A protein surface that mixes aromatic rings with lysines and polar groups poses a problem of chemical compromise: a binder must shield the rings from water without burying charges or hydrogen-bonding groups that then have no partner. Here such a surface belongs to a DUF3291 domain-containing protein, and the binder is a nanobody of 125 residues. Every structure and every effect of an edit is inferred by computation, not measured.

Target sequence: MNKFHLAQVNIAKMLGSFNDPVMKPFFDNVERMNAIADSSPGFVWRLKDEDKEEATHLFKEDNLIINLSVWESPKDLFNYTYHSGHIEVFKRKKEWFSKLKMLHMAFWYIPEHTKPSIKEAHNRLMYINAYGETPYAFNFKNIFSAEDALDYKPITQ

Starting nanobody: EVQLVESGGGLVQPGGSLRLSCAASGVTSSDYAMGWFRQAPGKGREFVATHSISNNRGRTNYADSVKGRFTISRDNAGNSVYLQMNSLRAEDTAVYYCLFDPNPGRGIFFSEYYWGQGTQVTVSS

Modelled complex:
């Protein structure tokens, strides 16, 4: 019987380009936070080499950061997400990011030994923005189990 | 500004019970998550339990290590959560921190979440 893992995406729109000096402190923090994630219990995988042209095309946004990762369970993601080392980043977020008027985080289950794509992440984000939290796409407001996801029939896209 | 006040910690024998409280003030959001994390000496802060509200519906989640022994709840009137801790064990000894996330759908780089100062729980014979 196959186990499932939890995929997570969150997106952000930068105020400047990837090479803008204003963004350097953010990217320094990203390296530290990725190191924390890589050593966290239940960490499985994260996207390292995103296709920025594909991301821009799918999301219709330039200067978009996509954070895509896989965790063994929602509890492992909770522990990482609320790690106190993130406080420096969220206190300074206005220096780096514009405000998005949409939900910009989604979770979903995938079979173990698989990896999510940017296209799949985009579909899950669009779904949660259209329909709210469901077993197909959810967030910390409403956590579903892998069993809930197996029983759920998403509205056809 | 959101402020969190924790209470209810103390010294208790193995098998005993404690009830932790966390009162949040300055809260204006109708959808949110509150919960408890703990930190034992020399360890990182770990998840214990959450209670979230979305569309007037509450949901709870627990770490496997506390499932069946701990119960998270909230009051009807407000922004307080409680952690009833039963059948306490030595390994439950930790500083317990209240977490408040007024917008848990925003992701880790964009959420403004708040921690309490912590309350010590010590389980010792």
């Amino acid at each position: 019987m196959n186990k499932f893992h939890l995929a997570q995406v969150n997106i952000a729109k930068m105020l400047g380009s990837f090479n803008d000096p204003v963004m350097k402190p953010f990217f320094d923090n990203v390296e530290r936070m990725n190191a924390i994630a890589d050593s966290s219990p239940g960490f499985v995988w994260r996207l390292k080499d995103e296709d920025k042209e594909e991301a821009t095309h799918l999301f219709k946004e330039d200067n978009l950061i996509i954070n895509l990762s896989v965790w063994e369970s929602p509890k492992d993601l909770f522990n990482y997400t609320y790690h106190s080392g993130h406080i420096e980043v969220f206190k300074r977020k206005k220096e780096w990011f514009s405000k998005l008027k949409m939900l910009h985080m989604a979770f979903w289950y995938i079979p173990e030994h698989t990896k999510p794509s940017i296209k799949e992440a985009h579909n899950r984000l669009m779904y949660i923005n259209a329909y709210g939290e469901t077993p197909y796409a959810f967030n910390f407001k409403n956590i579903f189990s892998a069993e809930d996801a197996l029983d759920y029939k998403p509205i056809t896209q | 500004e959101v402020q969190l006040v924790e209470s209810g910690g103390g010294l208790v024998q193995p098998g005993g019970s404690l009830r932790l409280s966390c009162a949040a003030s300055g809260v204006t959001s109708s959808d949110y998550a509150m919960g408890w994390f703990r930190q034992a000496p020399g360890k990182g802060r770990e998840f214990v339990a959450t209670h979230s509200i979305s569309n007037n519906r509450g949901r709870t989640n627990y770490a496997d290590s506390v499932k069946g022994r701990f119960t998270i709840s909230r009051d009807n009137a407000g922004n307080s959560v409680y952690l009833q801790m039963n059948s306490l064990r030595a390994e439950d000894t930790a500083v317990y921190y209240c977490l408040f996330d007024p917008n848990p759908g925003r992701g880790i780089f964009f959420s403004e979440y708040y921690w309490g100062q912590g309350t010590q729980v010590t389980v010792s014979s």

Numbering runs sequentially along each chain rather than by an antibody scheme. The starting design has no reliably modelled position on the target, so its contacts are unknown.

## Variant 1: L99Y

This edit puts an aromatic side chain in place of the nanobody's Leu99, a residue in the third binding loop (CDR3) with no established partner. The predicted effect is negative. Tyr99 cannot be placed reliably either, so no contact explains the loss, and leucine stays.

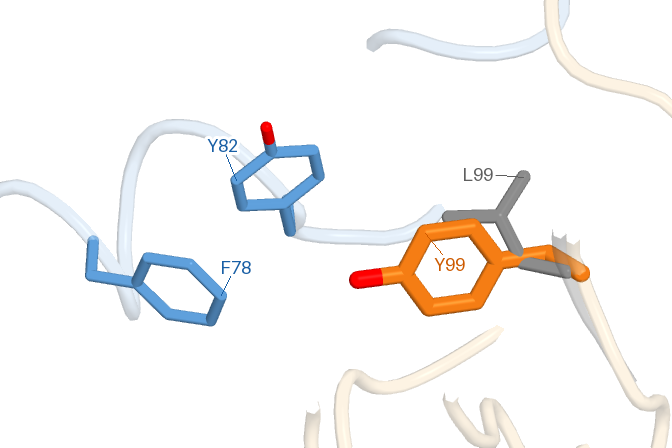
L99Y near target Phe78 and Tyr82, with the old binder laid onto the new pose, the old side chain gray, the new one orange and target residues blue. Each close-up shows one of several predicted models, with close polar atoms joined by dashes; a bond that most other predictions lack is treated as absent in the text.

## Variant 2: S52E

Ser52, in the nanobody's CDR2 and likewise without known contacts, becomes a longer, negatively charged glutamate. The modelled interaction gets weaker. The docking remains uncertain, and the edit is dropped.

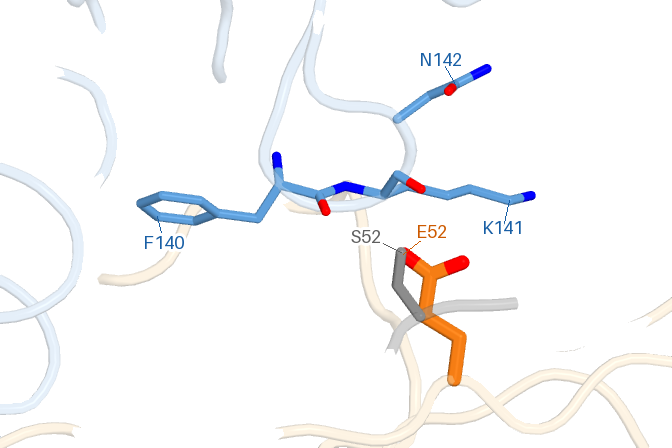
S52E with target Phe140, Lys141 and Asn142.

## Variant 3: R106Y

Tyrosine replaces Arg106 of CDR3, whose partners are undefined, trading a positive charge for a ring. Predicted binding is essentially unchanged. No dependable arrangement emerges, and arginine is retained.

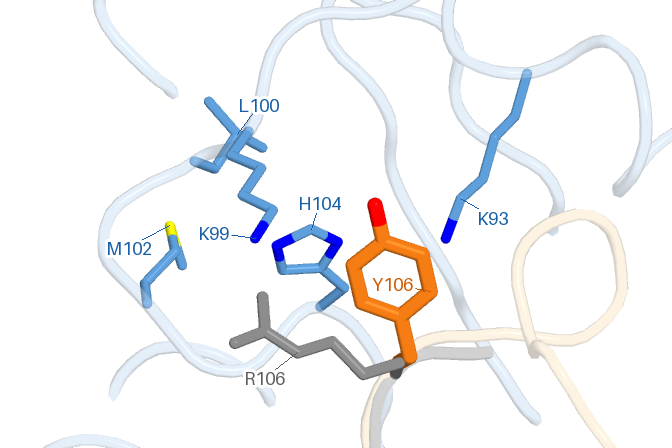
R106Y with target Lys93, Lys99, Leu100, Met102 and His104.

## Variant 4: S54Y

The small Ser54 of CDR2, which has no assignable contacts, is enlarged to tyrosine. This is expected to reduce affinity. With the complex still unresolved, the cause is unclear, and serine remains.

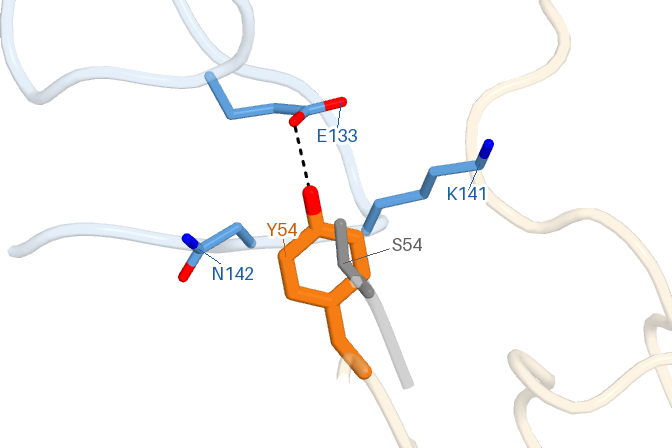
S54Y with target Glu133, Lys141 and Asn142.

## Variant 5: F109P

Proline, which restricts the backbone, takes the place of Phe109 in CDR3, another residue with no known partner. Predicted binding is weaker. Pro109 finds no trustworthy contacts, and the starting sequence remains the best design so far.

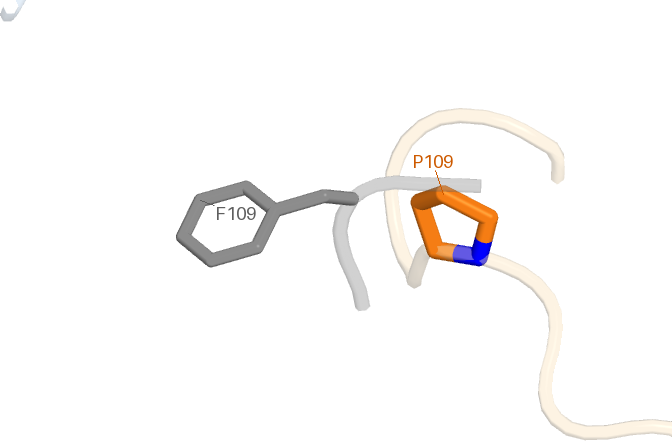
F109P, with the old binder laid onto the new pose and no target residue close enough to draw.

## Variant 6: N103G

This edit removes the side chain of Asn103, whose surroundings are uncertain, and gives the CDR3 backbone more freedom. The predicted effect is negative. Extra flexibility may be costly, but no reliable structure supports that idea, and the edit is set aside.

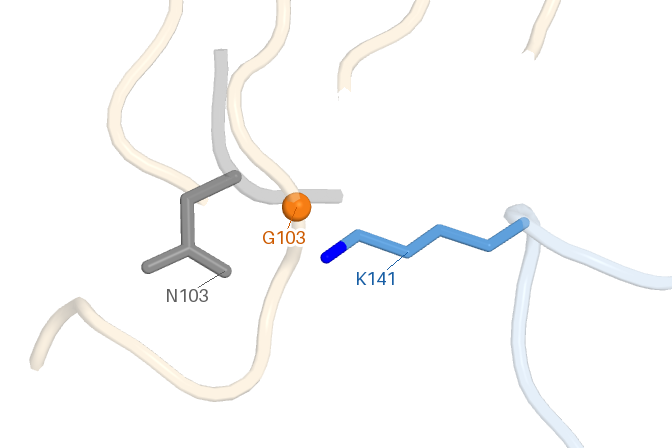
N103G with target Lys141.

## Variant 7: G105R

Gly105 of CDR3, also without defined contacts, acquires a long cationic side chain. The modelled interaction weakens. The nanobody still has no settled position to show why, and glycine is kept.

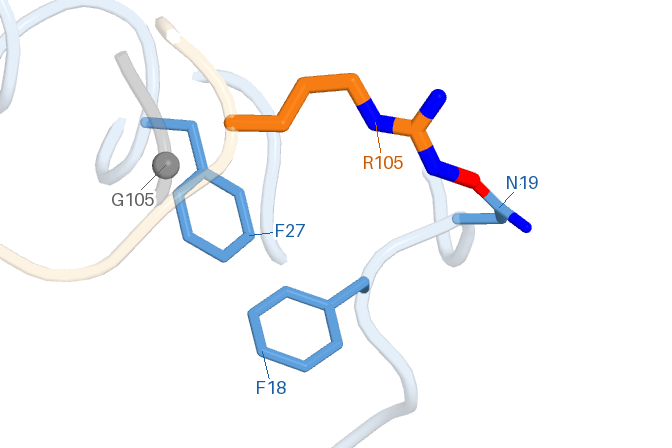
G105R near target Phe18, Asn19 and Phe27, with the old binder laid onto the new pose.

## Variant 8: F109H

The nanobody's Phe109, still without an established partner, is exchanged for the smaller, more polar ring of histidine. The edit is expected to lower affinity. It yields no interpretable contacts and is discarded.

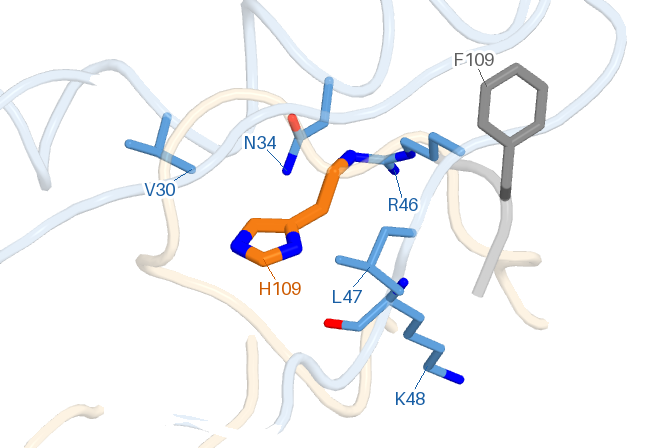
F109H near target Val30, Asn34, Arg46, Leu47 and Lys48, with the old binder laid onto the new pose.

## Variant 9: Y113M

Near the end of CDR3, flexible methionine replaces Tyr113, whose contacts are unknown. Predicted binding is weaker. The placement of Met113 is too doubtful to explain this, so tyrosine stays.

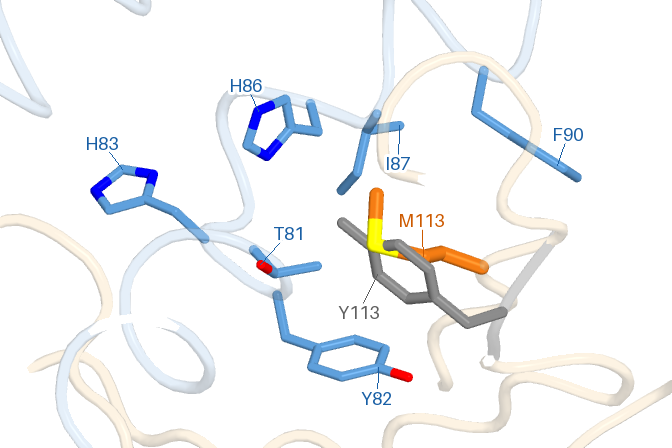
Y113M with target Thr81, Tyr82, His83, His86, Ile87 and Phe90.

## Variant 10: E112M

The neighbouring Glu112, equally unplaced, gives up its charge to become methionine. The predicted effect is neutral. Met112 does rest against target Phe90, a plausible pairing of nonpolar groups, but this brings no clear advantage and is not carried forward.

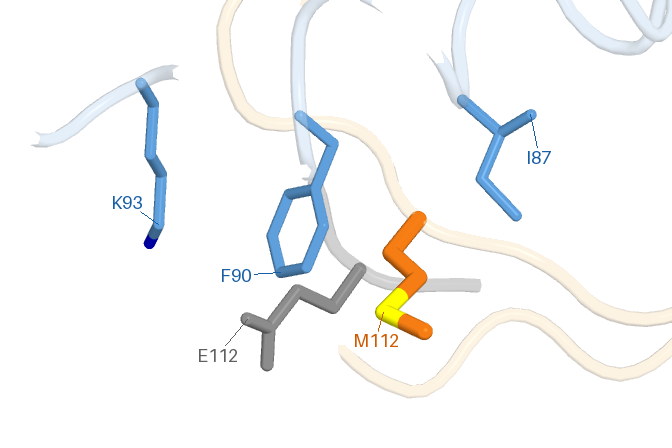
E112M with target Ile87, Phe90 and Lys93.

## Variant 11: Y113P

The nanobody's Tyr113, which has no defined partners in the starting design, now becomes proline. The modelled interaction gets stronger. Pro113 lies against Tyr82 and Phe90 in a helical part of the target. Because methionine is unfavourable here, merely removing tyrosine is unlikely to be the reason. More probably, proline steadies the end of the loop while offering a compact ring to the aromatic faces. This variant becomes the best design so far.

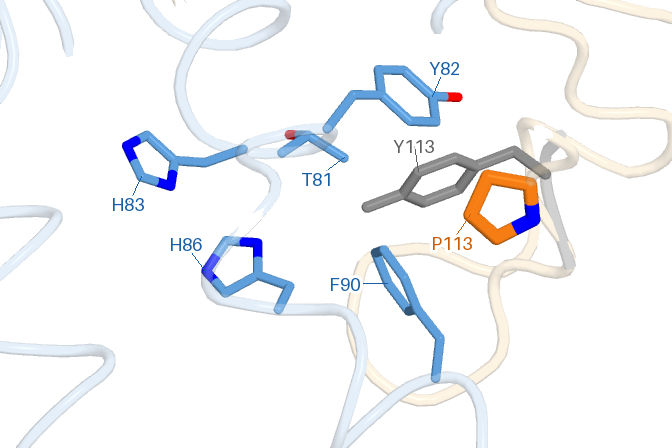
Y113P with target Thr81, Tyr82, His83, His86 and Phe90.

## Variant 12: F109P

Proline again replaces the nanobody's Phe109, this time alongside Pro113. In this background the phenylalanine touches target Asn10, Ala12, Phe26, Ile65, Asn67 and Phe97. The predicted effect is positive.

Pro109 sits against target Lys93 and Phe97, and the nanobody's Ile108 gains contact with target Phe90. In exchange, nanobody Gly105 loses its backbone hydrogen bonds to target His104 and Met105, and nanobody Phe110 leaves target Ser98. A gain despite these losses suggests that loop shape matters more than the reach of this side chain. The same edit is unfavourable in the starting design, so its benefit appears to depend on Pro113. Both prolines are carried forward.

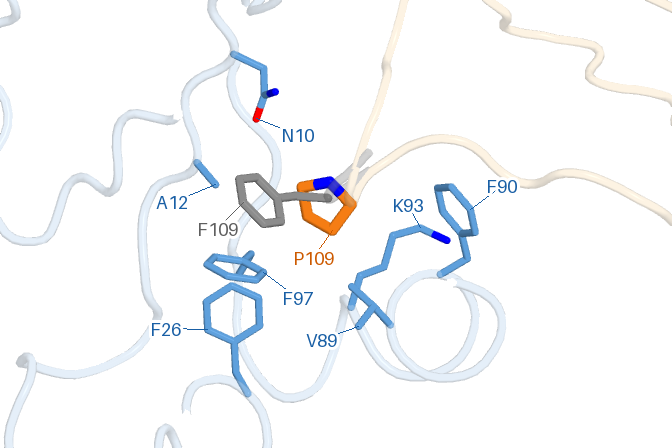
F109P with target Asn10, Ala12, Phe26, Val89, Phe90, Lys93 and Phe97.

## Variant 13: G105P

Proline is introduced at Gly105 of CDR3, which only grazes target Met105 and Asn139. Predicted binding is far weaker. The nanobody no longer docks reliably. Since arginine is also unfavourable here, the position may need glycine's small size or backbone freedom, and proline additionally removes the amide hydrogen that can donate a hydrogen bond. Glycine is retained.

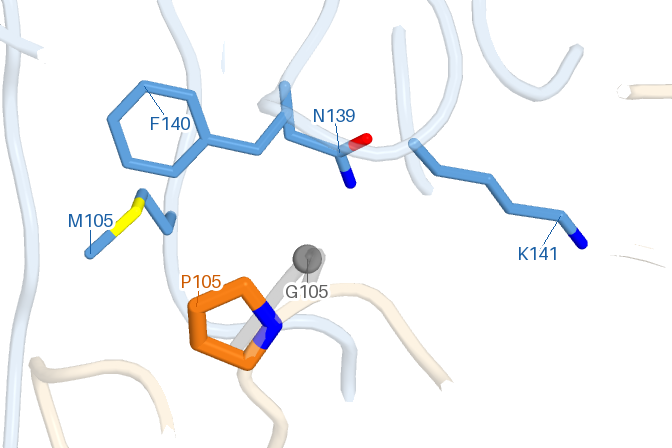
G105P with target Met105, Asn139, Phe140 and Lys141.

## Variant 14: I108W

Ile108 of CDR3, nestled against target Thr81, His86 and Phe90, is enlarged to tryptophan. The edit is expected to reduce affinity. Trp108 keeps target His86 and Phe90 and reaches Phe26, Asn67 and Val89, but loses Thr81. Elsewhere, the nanobody's framework Asn61 parts from target Lys75. The bulky indole may shift the whole nanobody, costing more than its added surface returns. Isoleucine stays.

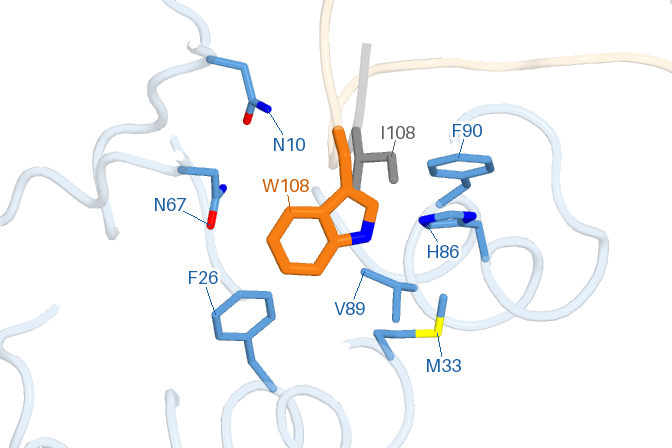
I108W with target Asn10, Phe26, Met33, Asn67, His86, Val89 and Phe90.

## Variant 15: S54Y

Tyrosine is tested at the nanobody's Ser54 in the design with both prolines, where the serine just brushes target Asn142. The modelled interaction gets much weaker, and a dependable docking is lost. Tyrosine is thus unfavourable in both backgrounds, perhaps because its ring is too large for this polar edge of the site. The edit is not kept.

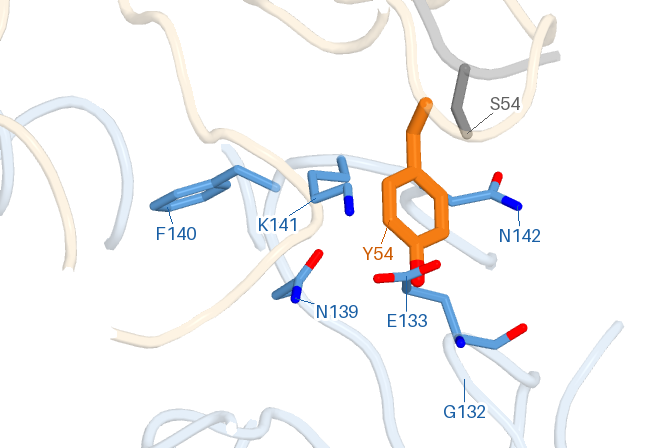
S54Y near target Gly132, Glu133, Asn139, Phe140, Lys141 and Asn142, with the variant laid onto the earlier design's pose.

## Variant 16: A33L

Ala33 of CDR1, whose methyl group touches target Phe78, is extended to leucine. The predicted effect is strongly positive. Leu33 keeps Phe78 and also reaches target Tyr82 and Phe140, probably filling a hydrophobic space that alanine leaves open.

CDR2 engages as well: its Ser52 lies against target Lys141 and hydrogen-bonds to that residue's backbone, while its Ser54 hydrogen-bonds to target Glu133. Nonpolar contact is lost between nanobody Asp31 and target Lys141, nanobody Phe47 and target Asn79, and nanobody Asn61 and target Lys75. Together these changes suggest a reseating around the leucine, which is kept.

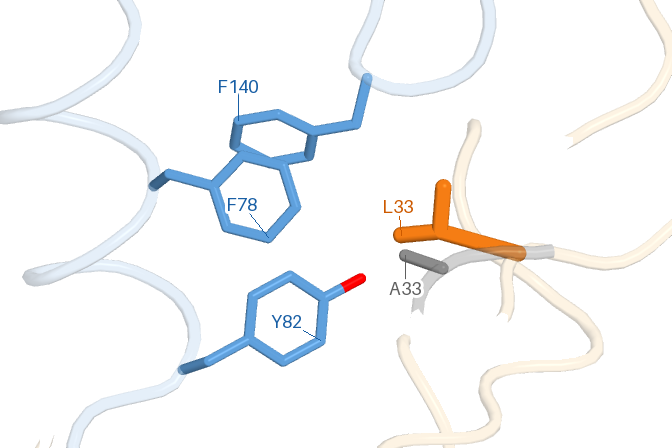
A33L with target Phe78, Tyr82 and Phe140.

## What the target asks of a binder

The best design overall is A33L+F109P+Y113P. Its predicted binding is far stronger than that of the start, and its interface is modelled with confidence.

Final nanobody: EVQLVESGGGLVQPGGSLRLSCAASGVTSSDYLMGWFRQAPGKGREFVATHSISNNRGRTNYADSVKGRFTISRDNAGNSVYLQMNSLRAEDTAVYYCLFDPNPGRGIPFSEPYWGQGTQVTVSS

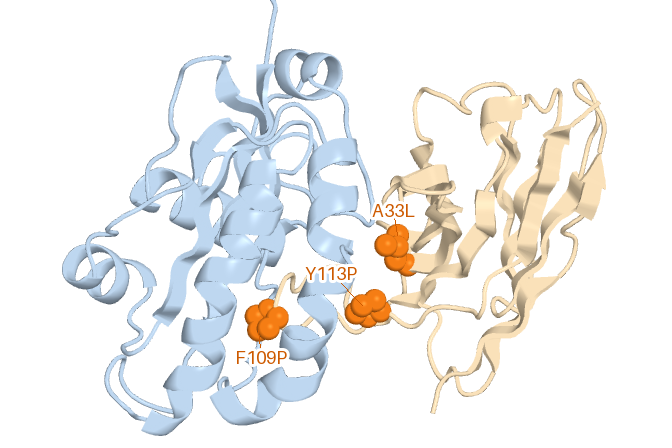
The whole final complex, with the target pale blue, the binder pale orange and the side chains that differ from the start as orange spheres.

The predictions favor nonpolar cover for the target's helical aromatic residues. Target Phe78 and Tyr82 are both met by the nanobody's Leu33 and framework Phe37. Nanobody Phe47 and Thr50 add to the cover of Phe78, and Leu99, Pro113 and Trp115 to that of Tyr82, which also hydrogen-bonds to nanobody Asp101. Target Phe90 receives the nanobody's Ile108, Ser111 and Pro113, and target Phe97 its Pro109 and Phe110. The edits point to a medium-sized aliphatic side chain at nanobody positions 33 and 108, and to proline at 113 and, in its company, at 109.

Around this core, the modelled interface is polar. The nanobody's Ser52 and Ser54 hydrogen-bond to the target's Lys141 backbone and Glu133, while its Asp31 and Glu112 form salt bridges with target Lys141 and Lys93, respectively. Nanobody Gly105 again pairs its backbone with those of target His104 and Met105. Nanobody Arg106 hydrogen-bonds to target His104 and the backbone of Leu100 and Met102, although it lies near the like charge of target Lys99. The value of these charged side chains is less certain, since replacing Arg106 or Glu112 changes little in the starting design.

The predictions therefore favor keeping glycine at nanobody position 105 and small polar residues at 52 and 54, and avoiding large rings at 54 and 108. Added bulk is favored where it appears to fill space among the target's aromatic residues, as at position 33, and added rigidity only where the loop's shape can accept it.